Engineer: The surface this binder covers is a patch of helices and loops on a maleylpyruvate isomerase family mycothiol-dependent enzyme from Janibacter. The binder is a 71-residue minibinder.

Target sequence: MARDELWDAVDTHRSTTIDLLTGLDAPAWSTPSLCDGWTVRDVAGHLTMIGLSRGAIARIAVRHLGPTNRLIRESARDLARRSEPAEIVEQLRAIVGERATMPGLGVEDLLVDVIAHLHDIALPLEQTPAVPLADLALAADHAAGYRGRTAKVFRQLPWRGHRLVATDHHWASGDGPEIRGPMRDLFLLVTGRVSRPGDLTGPGVDALRGRP

Starting binder: SSNLTEKDIFLILQTALQDLLEDDGDFDDDDVEDAKARLEATLRAFGMDDPEEIEAVLEFFEVMVEELRKR

A model of the two together, with the target as the first chain:
Amino acid sequence: MARDELWDAVDTHRSTTIDLLTGLDAPAWSTPSLCDGWTVRDVAGHLTMIGLSRGAIARIAVRHLGPTNRLIRESARDLARRSEPAEIVEQLRAIVGERATMPGLGVEDLLVDVIAHLHDIALPLEQTPAVPLADLALAADHAAGYRGRTAKVFRQLPWRGHRLVATDHHWASGDGPEIRGPMRDLFLLVTGRVSRPGDLTGPGVDALRGRP
Amino acid sequence: SSNLTEKDIFLILQTALQDLLEDDGDFDDDDVEDAKARLEATLRAFGMDDPEEIEAVLEFFEVMVEELRKR
């Protein structure tokens, strides 16, 4: 996909997220998201970070020096809790069209992030976000390549060493015993979100159940 | 070209800042340049090869250091 098309996809999914949030009543903002320890409000707050100046992001980072993941977790809560839901939505609207990325990352990383966090919000609210299967596949291909420290040492990635095969899209990734299912569930699996085991089939599925 | 997540990059940056502060939080420009050299070596060890990506991370580290000096 061309770079301009990737940015258009990012803005499309930003807009889908904004539309979803705009329709929520006040209690919905307190709903737990797919991110452990984050509410819908916290996820939305995290998404506003890309609109901040480098200095503002740096000030937040310096405030939350400490154990692993403390920076990201506490920063999202700070951003979410400073602003009313309507203000968060307006901050997200201001980000549509923005082409900045976090240092060291590219538009593909942002596409994965935006699509994943849209699901982190939508699925606990019992909504299925309208993300094209091609965009899910593209984001899953990119996310499957992540080899960072969190993937290697501190977290088991049970889908590694398996062949993921979509049942509703022409897509496969990896080698080994097959795990088959809808493209959306495979994207969620690759990005470390909980997938419904009943929608996945194949000889590799037992590994996903976390057998010791 | 790098296979690092956002969390990985912030963990690396956070570690570099904490290393800079371990000597009672008193550091000079030479200490910052030493920290940048170690940070670059770390990024390369994790597979970041693109000079522009590395420079973006080093520049952000400098912004973080300037915010730290204001405290």

Analyst: Its first and third helices make most of the contacts. All structures and binding effects here are computed, not measured in a laboratory. Each design is compared with the reference, the best so far. Mutations are always in the binder, and the residues they contact are the target's.

Engineer: What about lysine 7 to tyrosine with glycine 25 to proline? Lys7, in the first helix, rests against target Ile72 near the like-charged Arg155. Gly25, in a loop, has no steady contact.

Analyst: This is a poorer predicted binder. The pose changes, with Tyr7 hydrogen-bonding to the Met102 backbone and lying against Leu105, Leu110 and Asp113. Pro25 makes no steady contact. The new contacts apparently don't compensate for the rearrangement.

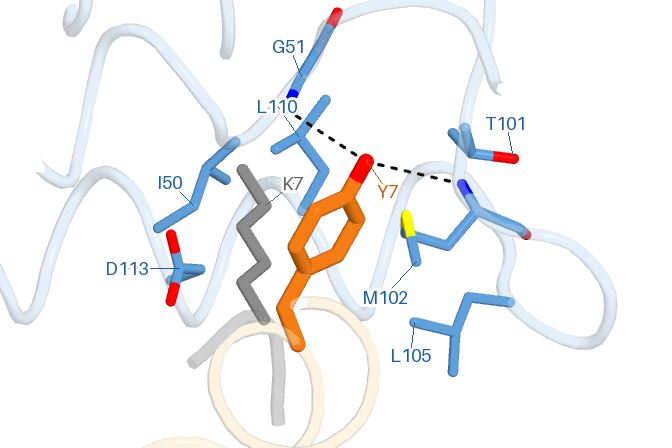
Lysine 7 to tyrosine near target Met102, Leu105 and Asp113, with the old binder overlaid on the new pose, old side chain gray, new orange and target residues blue. Throughout, dashed lines are the polar contacts of just the one model drawn; the discussion ignores those that don't recur across predictions.

Engineer: And leucine 17 to tyrosine with valine 57 to leucine? Leu17 touches target Leu65, and Val57, in the third helix, touches Pro103.

Analyst: The result is a far poorer predicted binder, with no reliable placement on the target. Both side chains grow, so crowding is plausible.

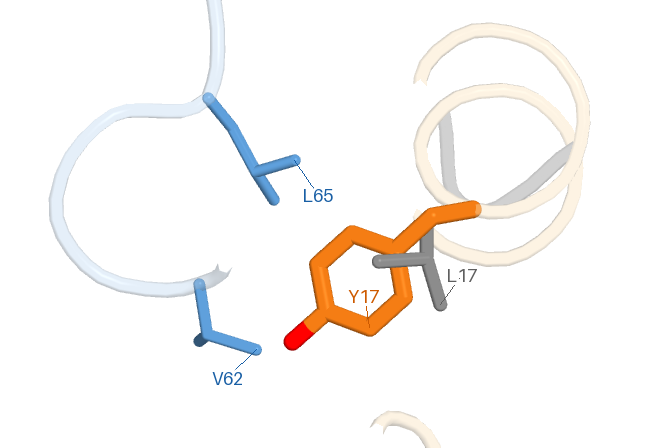
Leucine 17 to tyrosine, overlaid on the reference pose near target Val62 and Leu65.

Engineer: How about valine 57 to alanine with glutamate 67 to proline? Val57 meets Pro103, while Glu67 lies against Ala58 and forms a salt bridge with Arg59.

Analyst: That gives a much poorer predicted binder, whose position is uncertain. Proline removes the charge and can disrupt a helix, though the shorter alanine may also contribute.

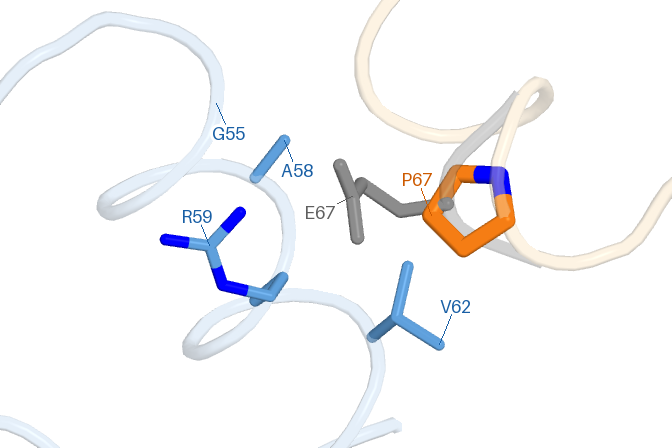
Glutamate 67 to proline, overlaid on the reference pose near target Ala58 and Arg59.

Engineer: What does glutamine 18 to lysine do? Gln18, in the first helix, only grazes target Leu65 and Gly66.

Analyst: It makes a far better predicted binder and becomes the reference. Lys18 settles against Leu65, probably using its long hydrocarbon stem. Elsewhere, binder Asp8 gains hydrogen bonds to Thr150 and binder Leu11 reaches that threonine, while binder Phe60 loses Arg54. The benefit may partly reflect this wider adjustment.

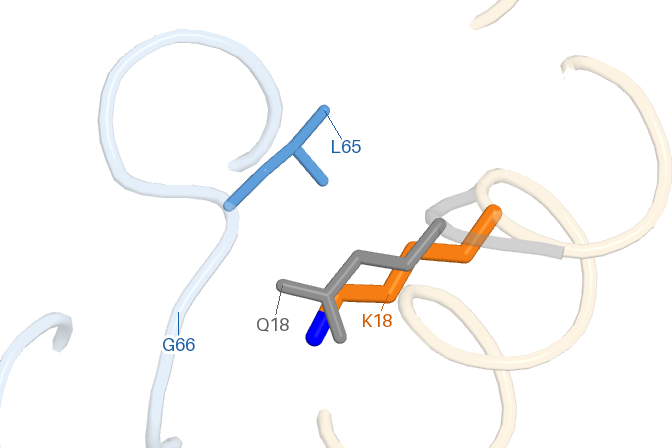
Glutamine 18 to lysine beside target Leu65 and Gly66.

Engineer: Take phenylalanine 60 to glutamate with methionine 64 to arginine. In the third helix, Phe60 covers target Ile57, Ala58 and Pro103, and Met64 covers Ala58 and Val62.

Analyst: This design is a far poorer predicted binder and has no dependable pose. Putting two charges against a nonpolar patch is probably costly.

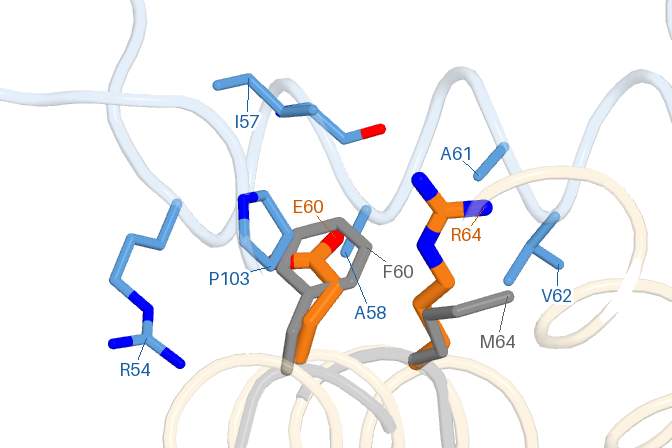
Phenylalanine 60 to glutamate and methionine 64 to arginine, overlaid on the reference pose near target Ile57, Ala58, Val62 and Pro103.

Engineer: And methionine 48 to phenylalanine with glutamate 53 to asparagine? Met48, in a loop, and Glu53, in the third helix, both brush target Gly104.

Analyst: Together they yield a poorer predicted binder. Both new residues contact Gly104 more fully, but binder Asn3 loses its contact with Gly145, binder Val57 with Pro103, and binder Met64 with Val62. Those losses may outweigh the gain.

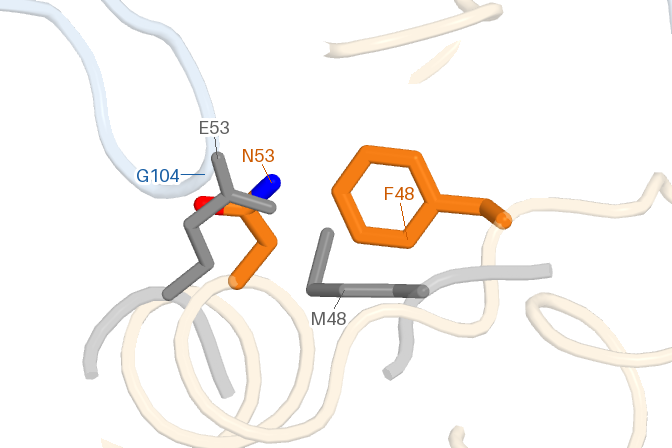
Methionine 48 to phenylalanine and glutamate 53 to asparagine beside target Gly104.

Engineer: What about isoleucine 9 to threonine? Ile9, in the first helix, sits against target Gly104 and Leu105.

Analyst: That single mutation produces a far poorer predicted binder, with no trustworthy placement. Threonine keeps the branching but is smaller and polar, which suggests this spot needs nonpolar bulk.

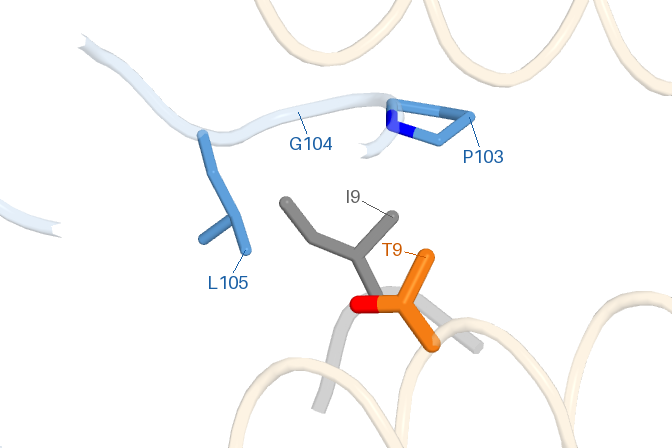
Isoleucine 9 to threonine near target Pro103, Gly104 and Leu105.

Engineer: Consider alanine 56 to isoleucine with methionine 64 to tyrosine. Ala56, in the third helix, skims target Arg54, Pro103 and Gly104, while Met64 meets Ala58 and Val62.

Analyst: The pair makes a much poorer predicted binder, and the pose is unresolved. A branched isoleucine or a rigid ring may fit badly, but their effects can't be separated.

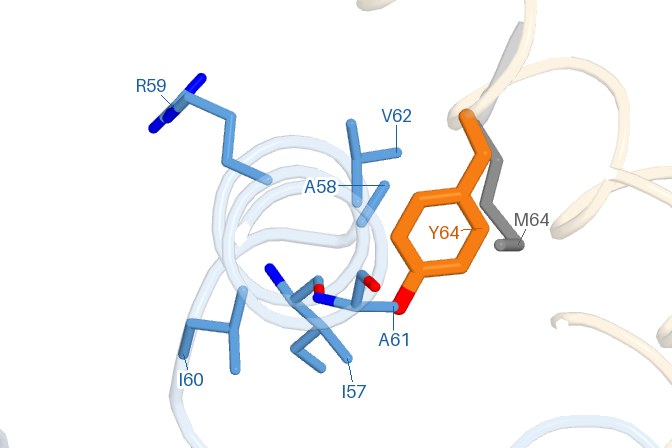
Methionine 64 to tyrosine, overlaid on the reference pose near target Ala58 and Val62.

Engineer: How does aspartate 8 to serine with leucine 68 to tyrosine fare? Asp8 hydrogen-bonds to the backbone and side chain of target Thr150. Leu68, in the third helix, touches Val62.

Analyst: It is a far poorer predicted binder, without a credible docking position. Serine may be too short for those bonds, or tyrosine too large beside Val62.

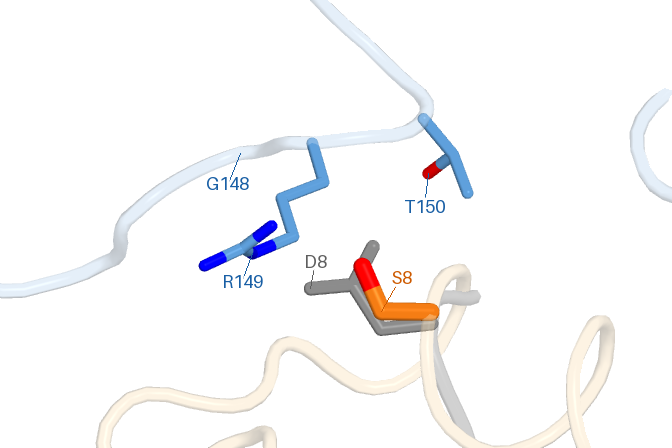
Aspartate 8 to serine, overlaid on the reference pose near target Gly148, Arg149 and Thr150.

Engineer: And glutamine 14 to asparagine with phenylalanine 60 to tyrosine? Gln14 touches target Leu65 and hydrogen-bonds to the backbones of Ala61 and His64. Phe60 covers Ile57, Ala58 and Pro103.

Analyst: These conservative mutations give a far poorer predicted binder that can't be placed with confidence. Asparagine may fall short of the backbone, and tyrosine's hydroxyl may be unwelcome in a nonpolar site.

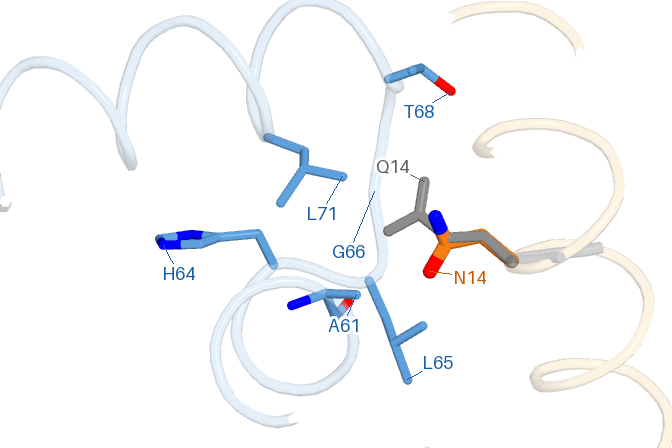
Glutamine 14 to asparagine, overlaid on the reference pose near target Ala61, His64 and Leu65.

Engineer: What about asparagine 3 to histidine with leucine 11 to aspartate? Asn3, in the opening loop, touches target Gly145 and pairs backbone to backbone with Arg147. Leu11 rests against Thr150.

Analyst: This is a better predicted binder, and both mutations enter the reference. His3 keeps the pairing and adds a hydrogen bond to the Gly145 backbone, while Asp11 hydrogen-bonds to Thr68 and Thr150. Binder Phe10 trades Ala61 and Leu71 for Pro103, and binder Lys7 loses a hydrogen bond to Asn69. The new polar contacts probably help, though neither mutation is isolated.

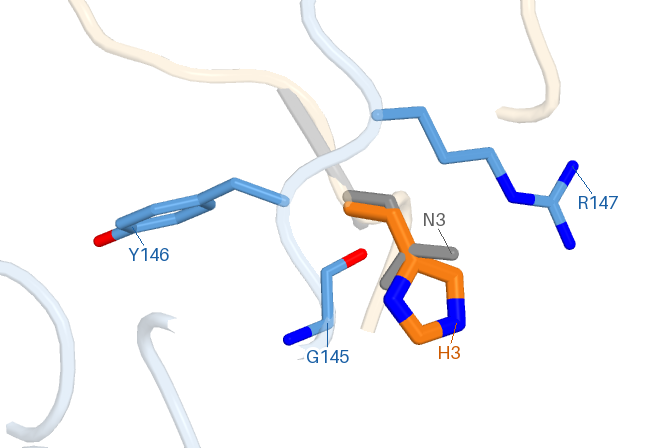
Asparagine 3 to histidine beside target Gly145, Tyr146 and Arg147.

Engineer: Take glutamate 6 to methionine with phenylalanine 60 to methionine. Glu6 lies against target Met102 and Leu105, near the like-charged Asp113. Phe60 still covers Ile57, Ala58 and Pro103.

Analyst: The outcome is a far poorer predicted binder. Both methionines keep the old neighbors, with Met6 adding Ile50 and Met60 adding Arg54. However, binder Ile9 loses Gly104, binder Phe10 loses Pro103, and binder Asp11 loses a backbone hydrogen bond with Thr68. Losing the ring may matter, but the contacts don't explain so large a drop.

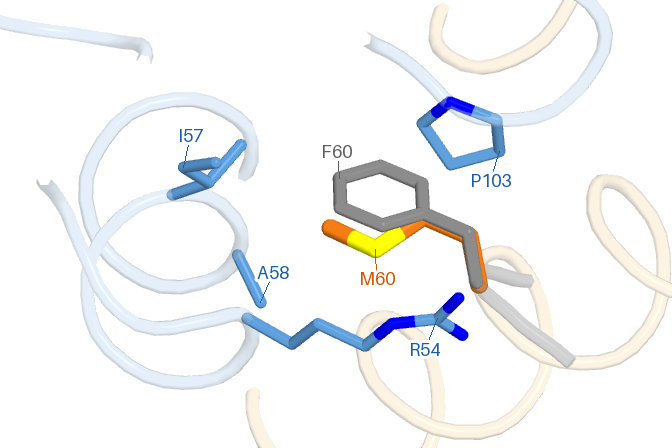
Phenylalanine 60 to methionine among target Arg54, Ile57, Ala58 and Pro103.

Engineer: And histidine 3 to arginine with phenylalanine 46 to threonine? His3 hydrogen-bonds to target Gly145 and Arg147. Phe46, in the second helix, touches Arg149 and makes a backbone hydrogen bond with it.

Analyst: It is about as good a predicted binder, so the reference stays. Arg3 pairs with the backbones of Arg147 and Gly148, while Thr46 has no steady contact. Backbone pairing may tolerate different side chains, or the two effects may cancel.

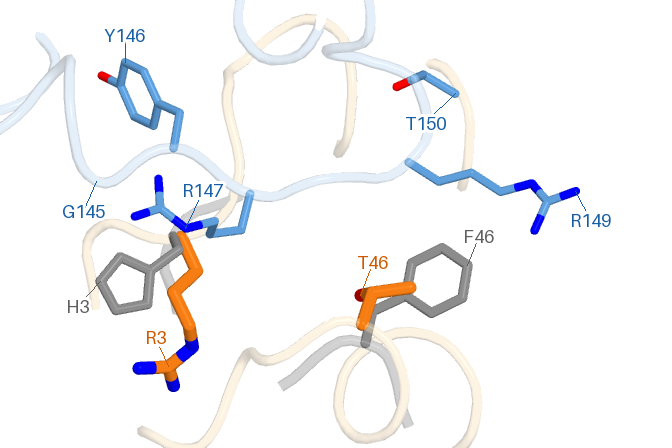
Histidine 3 to arginine and phenylalanine 46 to threonine near target Gly145, Arg147 and Arg149.

Engineer: How about glutamate 6 to arginine with glutamate 67 to glutamine? Glu6 meets target Met102 and Leu105 near Asp113, and Glu67 forms the salt bridge with Arg59.

Analyst: That makes a much poorer predicted binder, with an unreliable pose. Arginine could in principle complement Asp113 but may not fit, and neutral glutamine can't keep the salt bridge.

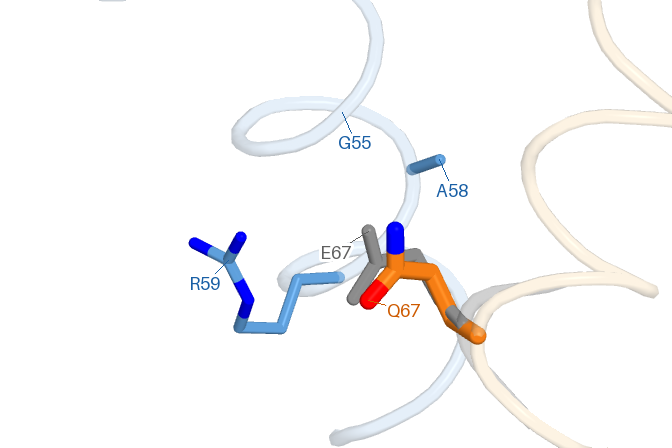
Glutamate 67 to glutamine, overlaid on the reference pose near target Ala58 and Arg59.

Engineer: What about lysine 7 to glutamine with phenylalanine 10 to glutamine? Lys7 now touches target Thr68, Asn69 and Ala151, and Phe10 lies against Met102 and Pro103.

Analyst: A far poorer predicted binder results. Gln7 only brushes Asn69 and Arg73, Gln10 turns to Leu71 and Ile72, and binder Met64 loses Val62. Giving up the ring's nonpolar contacts is a plausible cause.

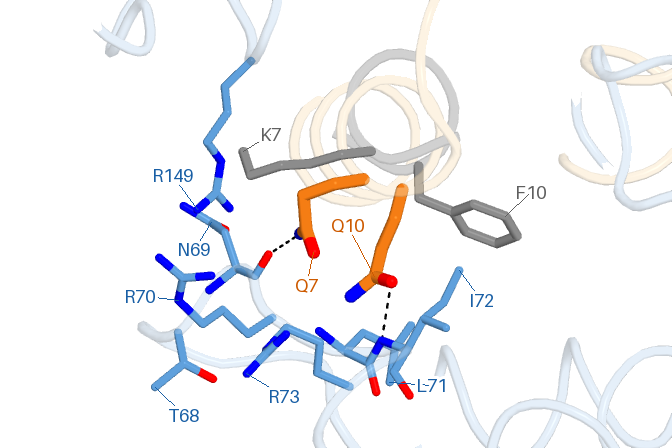
Lysine 7 to glutamine and phenylalanine 10 to glutamine near target Asn69, Leu71, Ile72 and Arg73.

Engineer: And phenylalanine 10 to leucine with arginine 71 to valine? Phe10 has those same partners, and Arg71, at the binder's end, grazes target Val62 and Leu65.

Analyst: This is also a far poorer predicted binder, and its placement is doubtful. Leucine is nonpolar, so the ring's size or shape may matter, although Val71 could share responsibility.

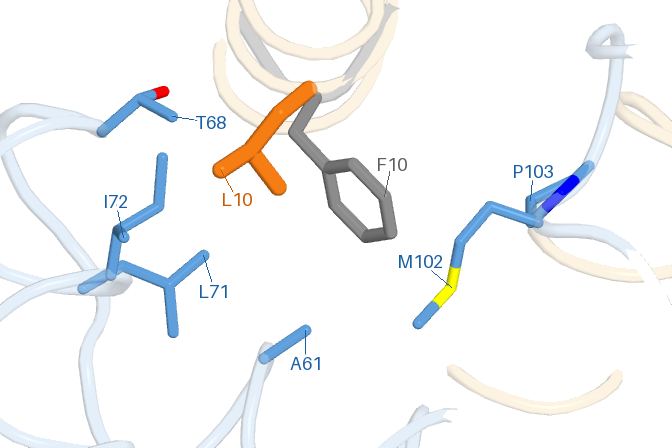
Phenylalanine 10 to leucine, overlaid on the reference pose near target Leu71, Met102 and Pro103.

Engineer: What does lysine 7 to threonine with alanine 56 to aspartate do? Lys7 touches target Thr68, Asn69 and Ala151, while Ala56 skims Pro103 and Gly104.

Analyst: It gives a better predicted binder and becomes the reference. Asp56 forms a salt bridge with Arg54, touches Pro103 and hydrogen-bonds to the Gly104 backbone, whereas Thr7 just grazes Ala151. Binder Gln14 trades its backbone partner Ala61 for Gly66. The aspartate's contacts offer a likely reason, but Thr7 may contribute.

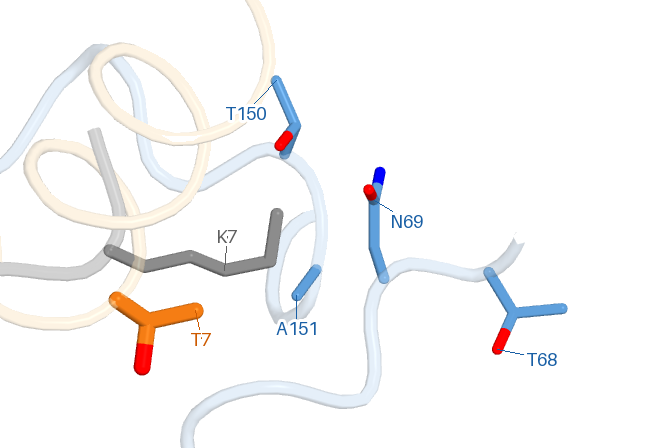
Lysine 7 to threonine near target Thr68, Asn69, Thr150 and Ala151.

Engineer: Which design is best overall?

Analyst: This latest reference, a far better predicted binder than the start, with a confidently modelled interface. It carries His3, Thr7, Asp11, Lys18 and Asp56, although Asp11 no longer shows steady target contacts.

Final binder: SSHLTETDIFDILQTALKDLLEDDGDFDDDDVEDAKARLEATLRAFGMDDPEEIEDVLEFFEVMVEELRKR

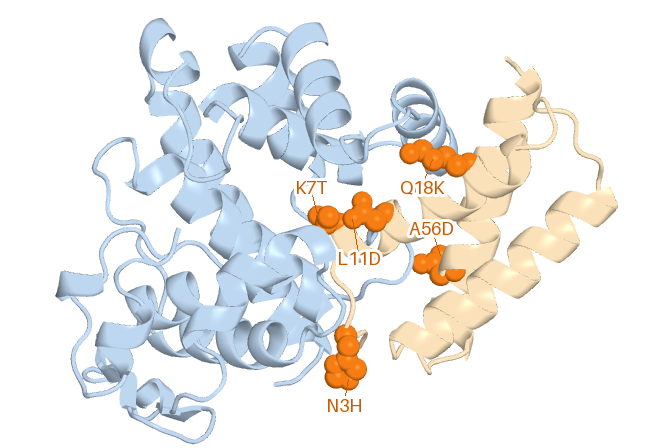
The final complex, target pale blue and binder pale orange, with side chains that differ from the start as orange spheres.

Engineer: So what does this target want from a binder?

Analyst: The predictions favor a nonpolar center. Binder Ile9 and Phe10 cover the target loop from Met102 to Leu105, while binder Phe60 and Met64 cover the helix from Ile57 to Val62. Binder Leu17 and Lys18 meet target Leu65.

Around that center, they favor acidic residues at binder positions 56 and 67, facing target Arg54 and Arg59. Binder His3, Asp8 and Gln14 supply hydrogen bonds to the target backbone.

They disfavor a small polar residue at binder position 9, replacing either central phenylalanine, putting charge or a ring at position 64, and removing the charge at 67. Only the lessons at positions 9 and 18 rest on single mutations, so the others are more tentative.